# Editing an antibody Fv against HigB

The binder covers a patch of strands and neighbouring helix and loop residues on the bacterial mRNA interferase HigB, where charged side chains lie among nonpolar ones. Every structure and binding outcome here is computed, and nothing is measured.

Target sequence: MHIITRRRITEAKALYPQCASALAGWLKVVEKNEFKSFAELRAVFNSIDKVGDLFVFDIGGNKLRLIASIHFNRKKLYIRHILTHQEYDKDKWKE

Starting Fv: VH: QVQLVQSGAEVKKPGASVKVSCKASGYTSTYYYIHWVRQAPGQGLEWMGYIRFDRGTTKYAQNFQDRVTMTRDTSISTAYMELSRLRSDDTAVYYCARSEPFVESYDFEYWGQGTTVTVSS VL: DIVMSQSPSSLSASVGDRVTITCKSSQSIYSDEYEFNLLAWYQQKPGKSPKLLIYWANSLESGVPDRFSGSGSGTDFTLTISSLQPEDFATYYCQQYYSPVTFGQGTKLEIK

Predicted complex (target, then binder):
């Protein structure tokens, strides 16, 4: 999958150094695979959730939520937000 | 597979209104935009505006702001475009097109088949 | 509104020719957030809906032949057909979706 953009991961590593390894691991898995469906995603990321058309990844053992839009046909993943668990629960990202 | 199916051709007199429907199928979410684009005979594509399907909020092109109304019915996955005070230069094919929900201005991957509207006295 | 200017307005070419069509925007359509130019190219045949060819200025839509390519950045963009085929005779439109949506006037590609 092509990530739009890796800059979001770089910024998140700087902001949340304790999650840097988990963010790097997530990036590596997503870039190395071409997921064709939610079922294929869930087989690799078994805690992934789908909220409307958005996909919510658990990063660093529930420390961060990475919210993305995915074009399976175009093999693109768009990072919309990287939030703490507290920020995620406030529902601001649903805008 | 996402599919956009539009209502049939219309013949109208000047001063009347027309309402074109666009039904989305193959996708159950309400989280998308429906754009309307028209094309007069032998002319280019002209963007008319959009409706955000989940909220019903609209943005109209300045040239149509006084005469266009875009609505939707979420229960039947259908968007509507109504153009009032029709003139002969409103004769065109009217297309609906869908864009991605998280970027307000995206390319149009899916298009309806078009609806011919003829305005003649 | 962002004005999109296409050139040429019409073009005659033979099968096998390399064809280029240009599109200029009145301002930059590069998105820092997405790190892409928000430009699309469409093909339209008579009586048919437009068909998406290229998105983000240079990304080929699925199912589109690889003889089509897009290039350019900022304000200057080009659609290239590397070896023209009989089915490529059509009208081509560029579109910006930076703010909010405008189309170029079109380029009619005709045989010979």
């Amino acid at each position: 999958m092509h990530i739009i953009t890796r800059r979001r991961i770089t910024e998140a590593k700087a902001l949340y150094p304790q999650c840097a390894s988990a963010l790097a691991g997530w990036l590596k898995v997503v870039e190395k695979n071409e997921f064709k469906s939610f079922a294929e995603l869930r087989a690799v990321f078994n805690s992934i959730d789908k909220v409307g058309d958005l996909f919510v990844f658990d990063i660093g053992g529930n420390k961060l939520r990475l919210i993305a839009s995915i074009h399976f046909n175009r093999k693109k993943l768009y990072i919309r937000h990287i939030l703490t668990h507290q920020e995620y629960d406030k529902d601001k990202w649903k805008e | 597979q996402v599919q956009l199916v539009q209502s049939g051709a219309e013949v109208k007199k000047p001063g009347a209104s027309v309402k074109v429907s666009c039904k989305a199928s193959g996708y159950t979410s309400t989280y998308y935009y429906i754009h309307w684009v028209r094309q007069a005979p032998g002319q280019g594509l002209e963007w008319m505006g959009y409706i955000r399907f989940d909220r019903g909020t609209t943005k109209y092109a300045q040239n149509f702001q006084d005469r266009v109304t875009m609505t939707r019915d979420t229960s039947i996955s259908t968007a509507y475009m109504e153009l009032s005070r029709l003139r002969s230069d409103d004769t065109a094919v009217y297309y609906c097109a869908r864009s991605e929900p998280f970027v307000e201005s995206y390319d149009f991957e899916y298009w309806g088949q078009g609806t011919t509207v003829t305005v003649s006295s | 509104d962002i004005v999109m200017s296409q050139s040429p307005s019409s073009l005659s070419a033979s099968v096998g020719d390399r064809v280029t069509i240009t599109c200029k925007s009145s301002q930059s359509i590069y998105s820092d957030e997405y790190e892409f130019n928000l430009l699309a190219w469409y093909q339209q045949k008579p009586g048919k809906s437009p068909k998406l060819l290229i998105y983000w200025a240079n990304s080929l839509e699925s199912g589109v032949p690889d003889r089509f390519s897009g290039s350019g950045s900022g304000t200057d963009f080009t659609l290239t057909i590397s070896s023209l085929q009989p089915e490529d005779f059509a009208t081509y439109y560029c579109q910006q979706y930076y703010s909010p949506v405008t189309f170029g006037q079109g380029t009619k590609l005709e045989i010979k």

Binder residues are marked heavy or light, and all others belong to HigB. Numbering runs sequentially along each chain, without an antibody scheme. Each step edits the baseline, meaning the best design so far, and is compared with it.

## Step 1: heavy Phe102Arg

The predicted verdict on heavy Phe102Arg is worse binding. In CDR-H3, the phenylalanine rests against target Ser69, Tyr78 and Arg80, whereas the arginine variant has no reliable bound arrangement. Losing the ring and placing a positive charge near Arg80 may both hurt. The edit is dropped.

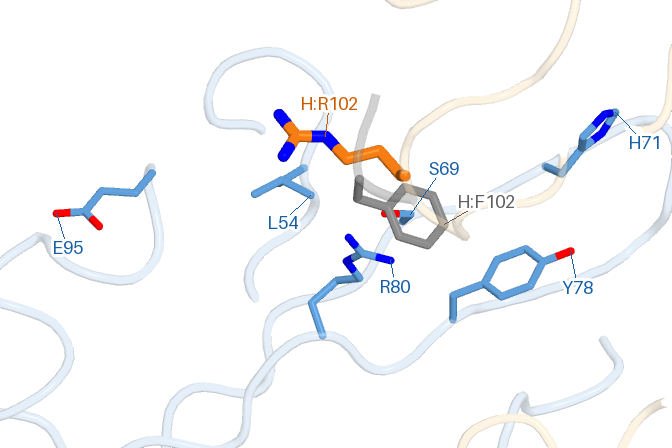
Heavy Phe102Arg, with the old side chain in gray, the new one in orange, and target residues including Ser69, Tyr78 and Arg80 in blue. In every panel, a dashed line is a polar contact in that particular model; the text follows the consensus of the predictions, so the two can differ.

## Step 2: light Leu38Lys

With light Leu38Lys, the modelled association seems to improve. Neither side chain at this CDR-L1 position keeps a steady hold on HigB. Elsewhere, heavy Glu100 gains a hydrogen bond to His71 and heavy Phe102 reaches Ile4 and Ile70, while light Phe36 leaves Ile4 and light Trp56 leaves Tyr78. The effect appears indirect, and the contacts do not show its cause. The edit joins the baseline.

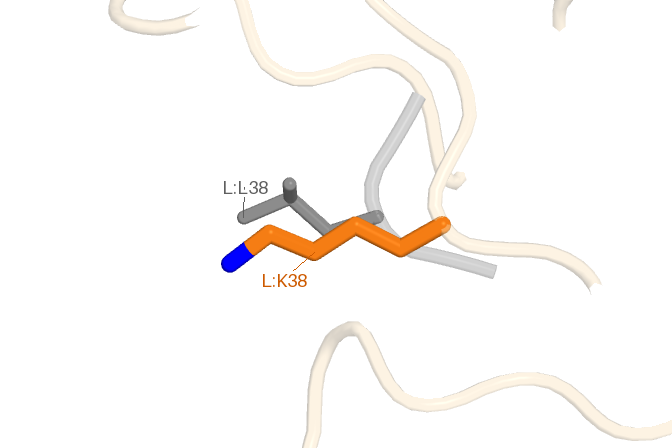
Light Leu38Lys, with no target residue near enough to draw.

## Step 3: heavy Pro101Asp, heavy Val103Ala and light Tyr34His

Predicted binding strength with heavy Pro101Asp, heavy Val103Ala and light Tyr34His is higher than the baseline's. In CDR-H3, a proline with no lasting contact gives way to an aspartate that forms a salt bridge with Arg80. Heavy Ala103 still meets Tyr78, and light His34 still meets Ile4 and Tyr78.

Heavy Arg55 gains a hydrogen bond to the Glu95 backbone, and heavy Glu109 replaces heavy Glu100 in bonding to His71. Light Glu33 loses a hydrogen bond to Tyr78, and heavy Arg52 approaches the like-charged Arg80. This step cannot divide the credit, and all three edits carry forward.

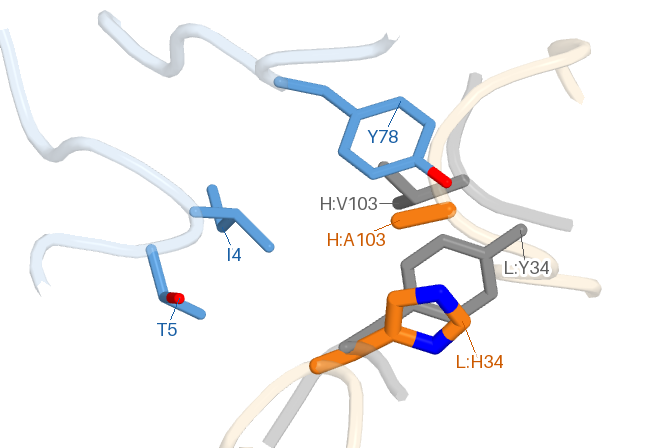
Light Tyr34His and heavy Val103Ala beside target Ile4, Thr5 and Tyr78.

## Step 4: light His34Val

The binder with light His34Val is predicted to underperform the baseline. The CDR-L1 histidine touches Ile4 and Tyr78, but valine reaches only Ile4, probably because it is shorter than the ring. Histidine stays.

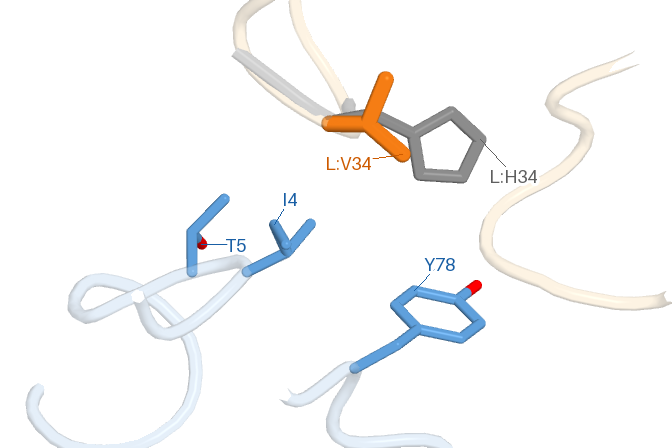
Light His34Val beside target Ile4, Thr5 and Tyr78.

## Step 5: heavy Ala103Val

If you make heavy Ala103Val, predicted binding goes down. Both residues touch Tyr78, but restoring valine costs the heavy Asp101 bridge to Arg80 and the heavy Arg55 bond to Glu95, even as heavy Arg52 parts from Arg80. This reversal shows that alanine helps in the current design, perhaps by letting the loop settle closer. Alanine stays.

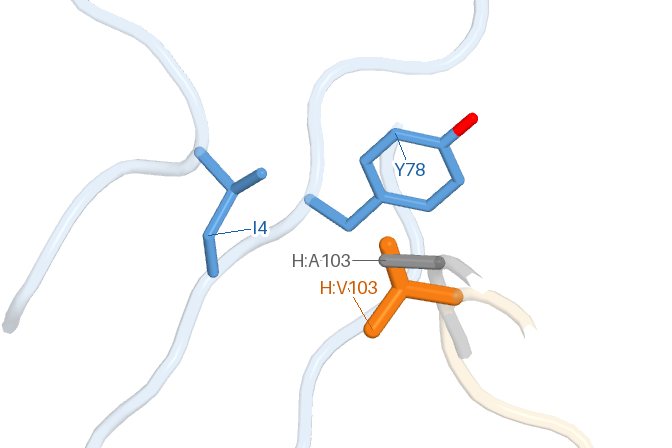
Heavy Ala103Val beside target Ile4 and Tyr78.

## Step 6: light Glu35His

For light Glu35His, we'd expect binding far weaker than the baseline's. Histidine keeps the Thr5 contact but loses glutamate's salt bridge to Arg7. Backbone hydrogen bonds from light Asp32 and light Glu33 to Arg7 also vanish, suggesting that the charge pair anchors this stretch of CDR-L1. The edit is dropped.

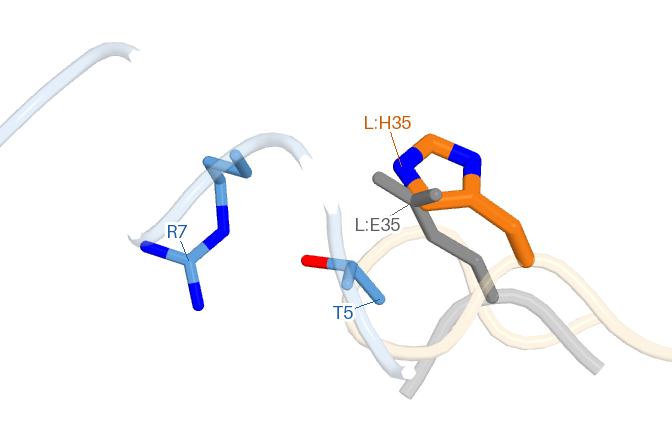
Light Glu35His beside target Thr5 and Arg7.

## Step 7: light Tyr55Gln

The computed verdict on light Tyr55Gln is much worse binding. This framework tyrosine lies against Arg74 and Lys76, which glutamine only grazes. Light His34 also loses Tyr78, while light Phe36 regains Ile4. A broad ring probably supports the two long basic side chains better than an amide does. Tyrosine stays.

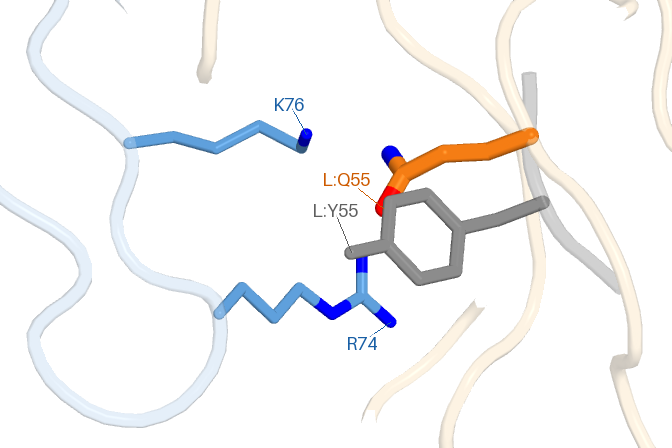
Light Tyr55Gln beside target Arg74 and Lys76.

## Step 8: heavy Phe102Tyr

With heavy Phe102Tyr, the modelled association seems to deteriorate sharply. Phenylalanine nestles among Ile4, Ser69, Ile70, His71, Lys76, Leu77 and Tyr78. Tyrosine keeps only Ile4, His71 and Tyr78, although it adds a hydrogen bond to Arg74 and heavy Ala103 reaches Ile4. The hydroxyl may push the ring out of a snug seat. Phenylalanine stays.

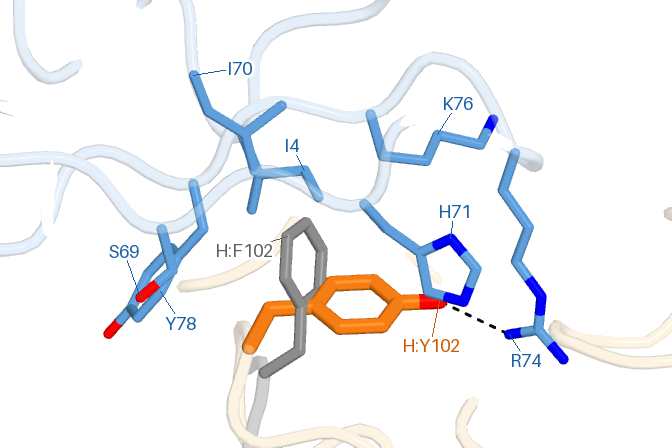
Heavy Phe102Tyr among target residues including Ile4, His71, Arg74 and Tyr78.

## Step 9: heavy Tyr31Glu, heavy Phe102Ile and heavy Glu109Asp

Predicted binding strength with heavy Tyr31Glu, heavy Phe102Ile and heavy Glu109Asp is far below the baseline's. No dependable complex emerges. The edits put an acid where a CDR-H1 ring meets Asp53, remove the central phenyl ring, and shorten the acid serving His71 and Arg74. Any could contribute, and none is kept.

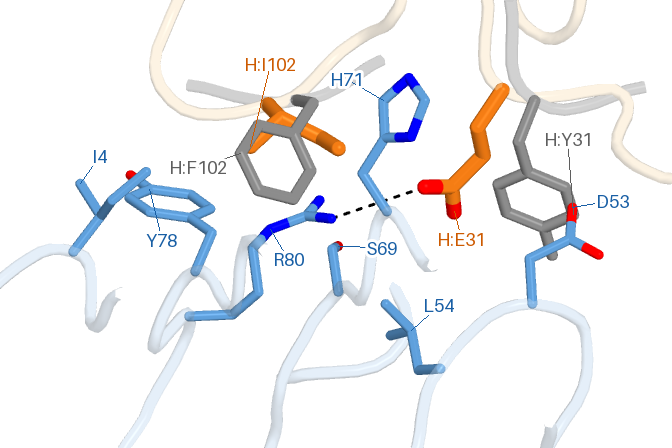
Heavy Phe102Ile and heavy Tyr31Glu with target residues including Asp53, His71 and Tyr78.

## Step 10: heavy Tyr31Arg, heavy Ala103Met and light Glu35Leu

The binder with heavy Tyr31Arg, heavy Ala103Met and light Glu35Leu is predicted to fall far short of the baseline. Its placement on HigB is too uncertain to give new contacts. Losing the ring at Asp53, crowding Tyr78 and removing the charge paired with Arg7 are all plausible causes. All three edits are dropped.

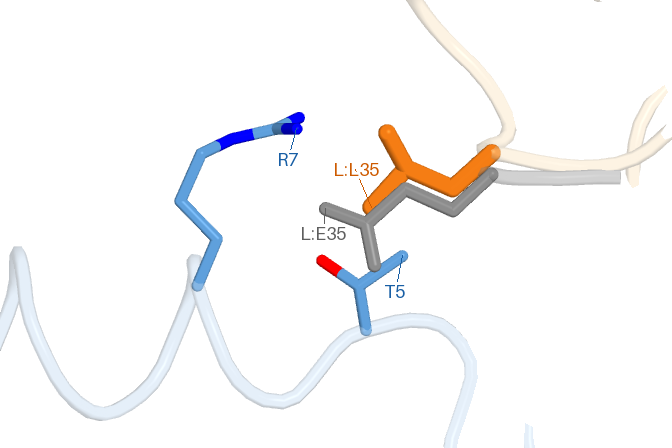
Light Glu35Leu near target Thr5 and Arg7, with the variant laid onto the earlier design's pose.

## Step 11: heavy Glu109Trp

If you make heavy Glu109Trp, computed binding goes down. The CDR-H3 glutamate forms a hydrogen bond with His71 and a salt bridge with Arg74. Tryptophan leans on Asn73 instead, and heavy Phe102 loses Ile4. Added bulk apparently cannot replace those polar partnerships, so glutamate stays.

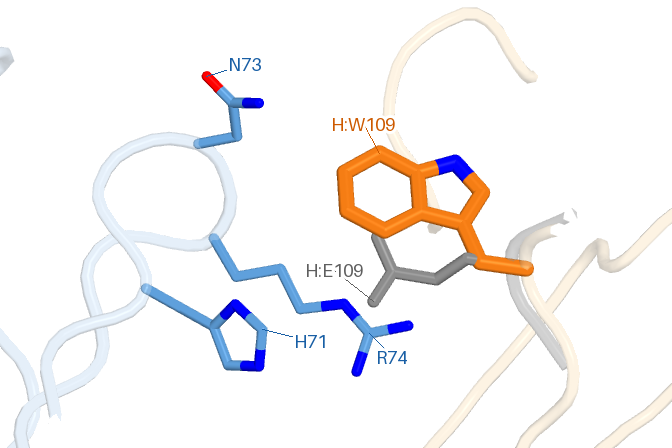
Heavy Glu109Trp beside target His71, Asn73 and Arg74.

## Step 12: heavy Asp101Ser

For heavy Asp101Ser, we'd expect much weaker binding than the baseline's. Serine hardly reaches Arg80 and cannot form aspartate's salt bridge. Heavy Arg55 loses its Glu95 bond and heavy Phe102 loses Ile4, while heavy Tyr31 and heavy Glu100 pick up Gly52 and His71, respectively. The charge pair likely helps position CDR-H3. Aspartate stays.

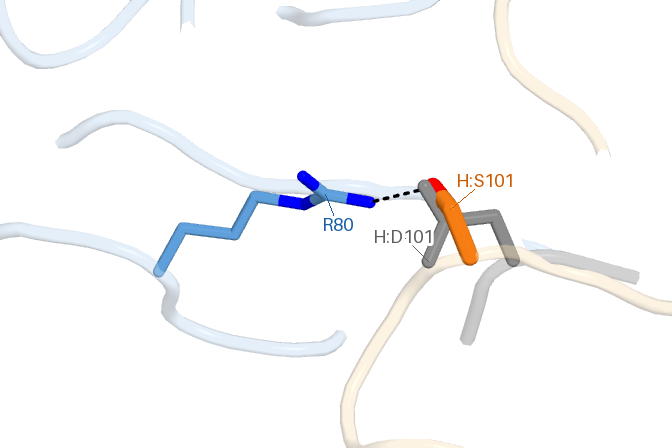
Heavy Asp101Ser beside target Arg80.

## Step 13: heavy Ser29Asn, light Tyr55Gln and light Glu61Trp

The predicted verdict on heavy Ser29Asn, light Tyr55Gln and light Glu61Trp is far worse binding. In the baseline, the serine touches Asp53, the tyrosine supports Arg74 and Lys76, and the glutamate pairs with Arg74. The variant settles into no trustworthy arrangement. Light Tyr55Gln is costly alone, but the other edits' share is unknown. None carries forward.

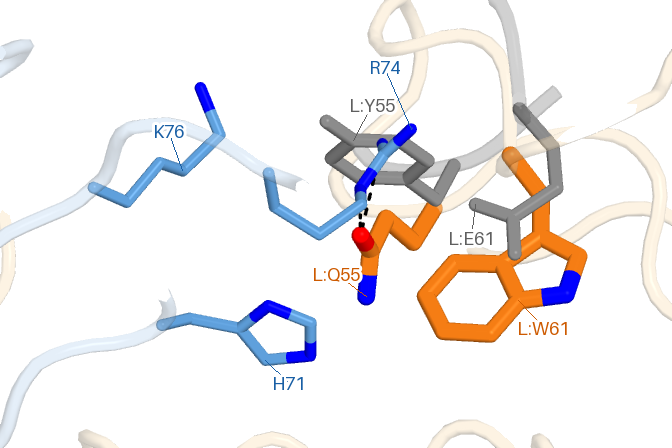
Light Tyr55Gln and light Glu61Trp beside target His71, Arg74 and Lys76.

## Step 14: heavy Ala103Phe

With heavy Ala103Phe, the modelled association seems to deteriorate greatly. Alanine fits against Tyr78, whereas the phenylalanine variant cannot be placed with confidence. Together with the valine result, this suggests there is little room here. Alanine stays.

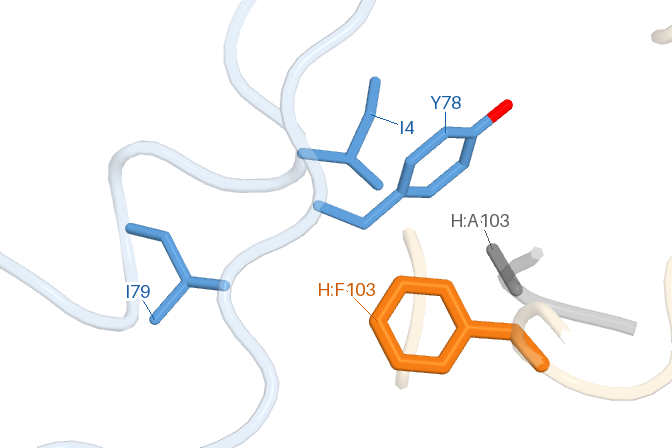
Heavy Ala103Phe beside target Ile4, Tyr78 and Ile79.

## Step 15: light Ser59Glu

Predicted binding strength with light Ser59Glu is higher than the baseline's. The CDR-L2 serine only brushes Lys76, while the longer, negatively charged glutamate forms a salt bridge with it. That gain appears to outweigh light His34 losing Tyr78. The edit joins the baseline.

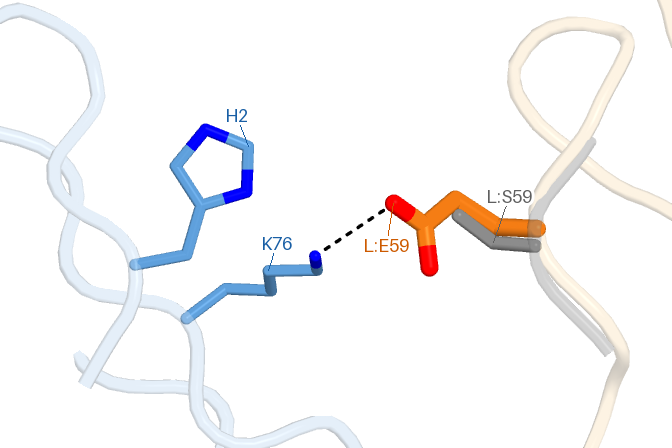
Light Ser59Glu beside target His2 and Lys76.

## Step 16: light Glu61Asp

The binder with light Glu61Asp is predicted to roughly match the baseline. Either acid at this CDR-L2 position forms a salt bridge with Arg74, so the difference in length seems to matter little. The baseline keeps glutamate.

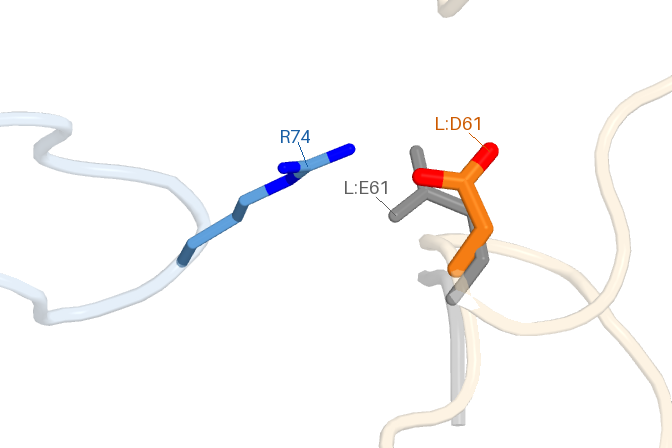
Light Glu61Asp beside target Arg74.

## The resulting design

The best design combines heavy Pro101Asp and Val103Ala with light Tyr34His, Leu38Lys and Ser59Glu. It is predicted to bind far better than the start, with moderate confidence in the modelled interface.

Final Fv: VH: QVQLVQSGAEVKKPGASVKVSCKASGYTSTYYYIHWVRQAPGQGLEWMGYIRFDRGTTKYAQNFQDRVTMTRDTSISTAYMELSRLRSDDTAVYYCARSEDFAESYDFEYWGQGTTVTVSS VL: DIVMSQSPSSLSASVGDRVTITCKSSQSIYSDEHEFNKLAWYQQKPGKSPKLLIYWANELESGVPDRFSGSGSGTDFTLTISSLQPEDFATYYCQQYYSPVTFGQGTKLEIK

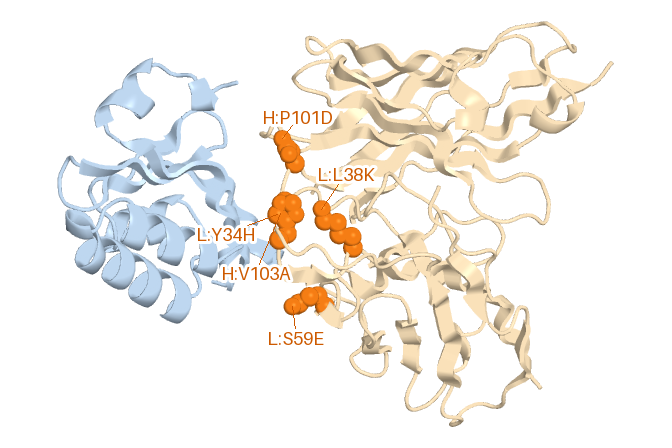
The whole final complex, with HigB in pale blue, the binder in pale orange, and side chains that differ from the start as orange spheres.

## What HigB wants from a binder

The predictions favor acids facing HigB's basic residues: heavy Asp101 at Arg80, light Glu35 at Arg7, light Glu59 at Lys76, and heavy Glu109 at Arg74 and His71. Either acid serves at light position 61.

Between these charge pairs, they favor phenylalanine at heavy 102 against the strands and a small alanine at heavy 103 beside Tyr78. Light Tyr55 supplies a ring against Arg74. Histidine is preferred to valine at light 34, and lysine to leucine at light 38, the latter apparently indirectly.

The models argue against removing the paired charges, enlarging heavy Ala103, or trading light Tyr55 for glutamine. At heavy Phe102, even one added hydroxyl carries a large predicted cost.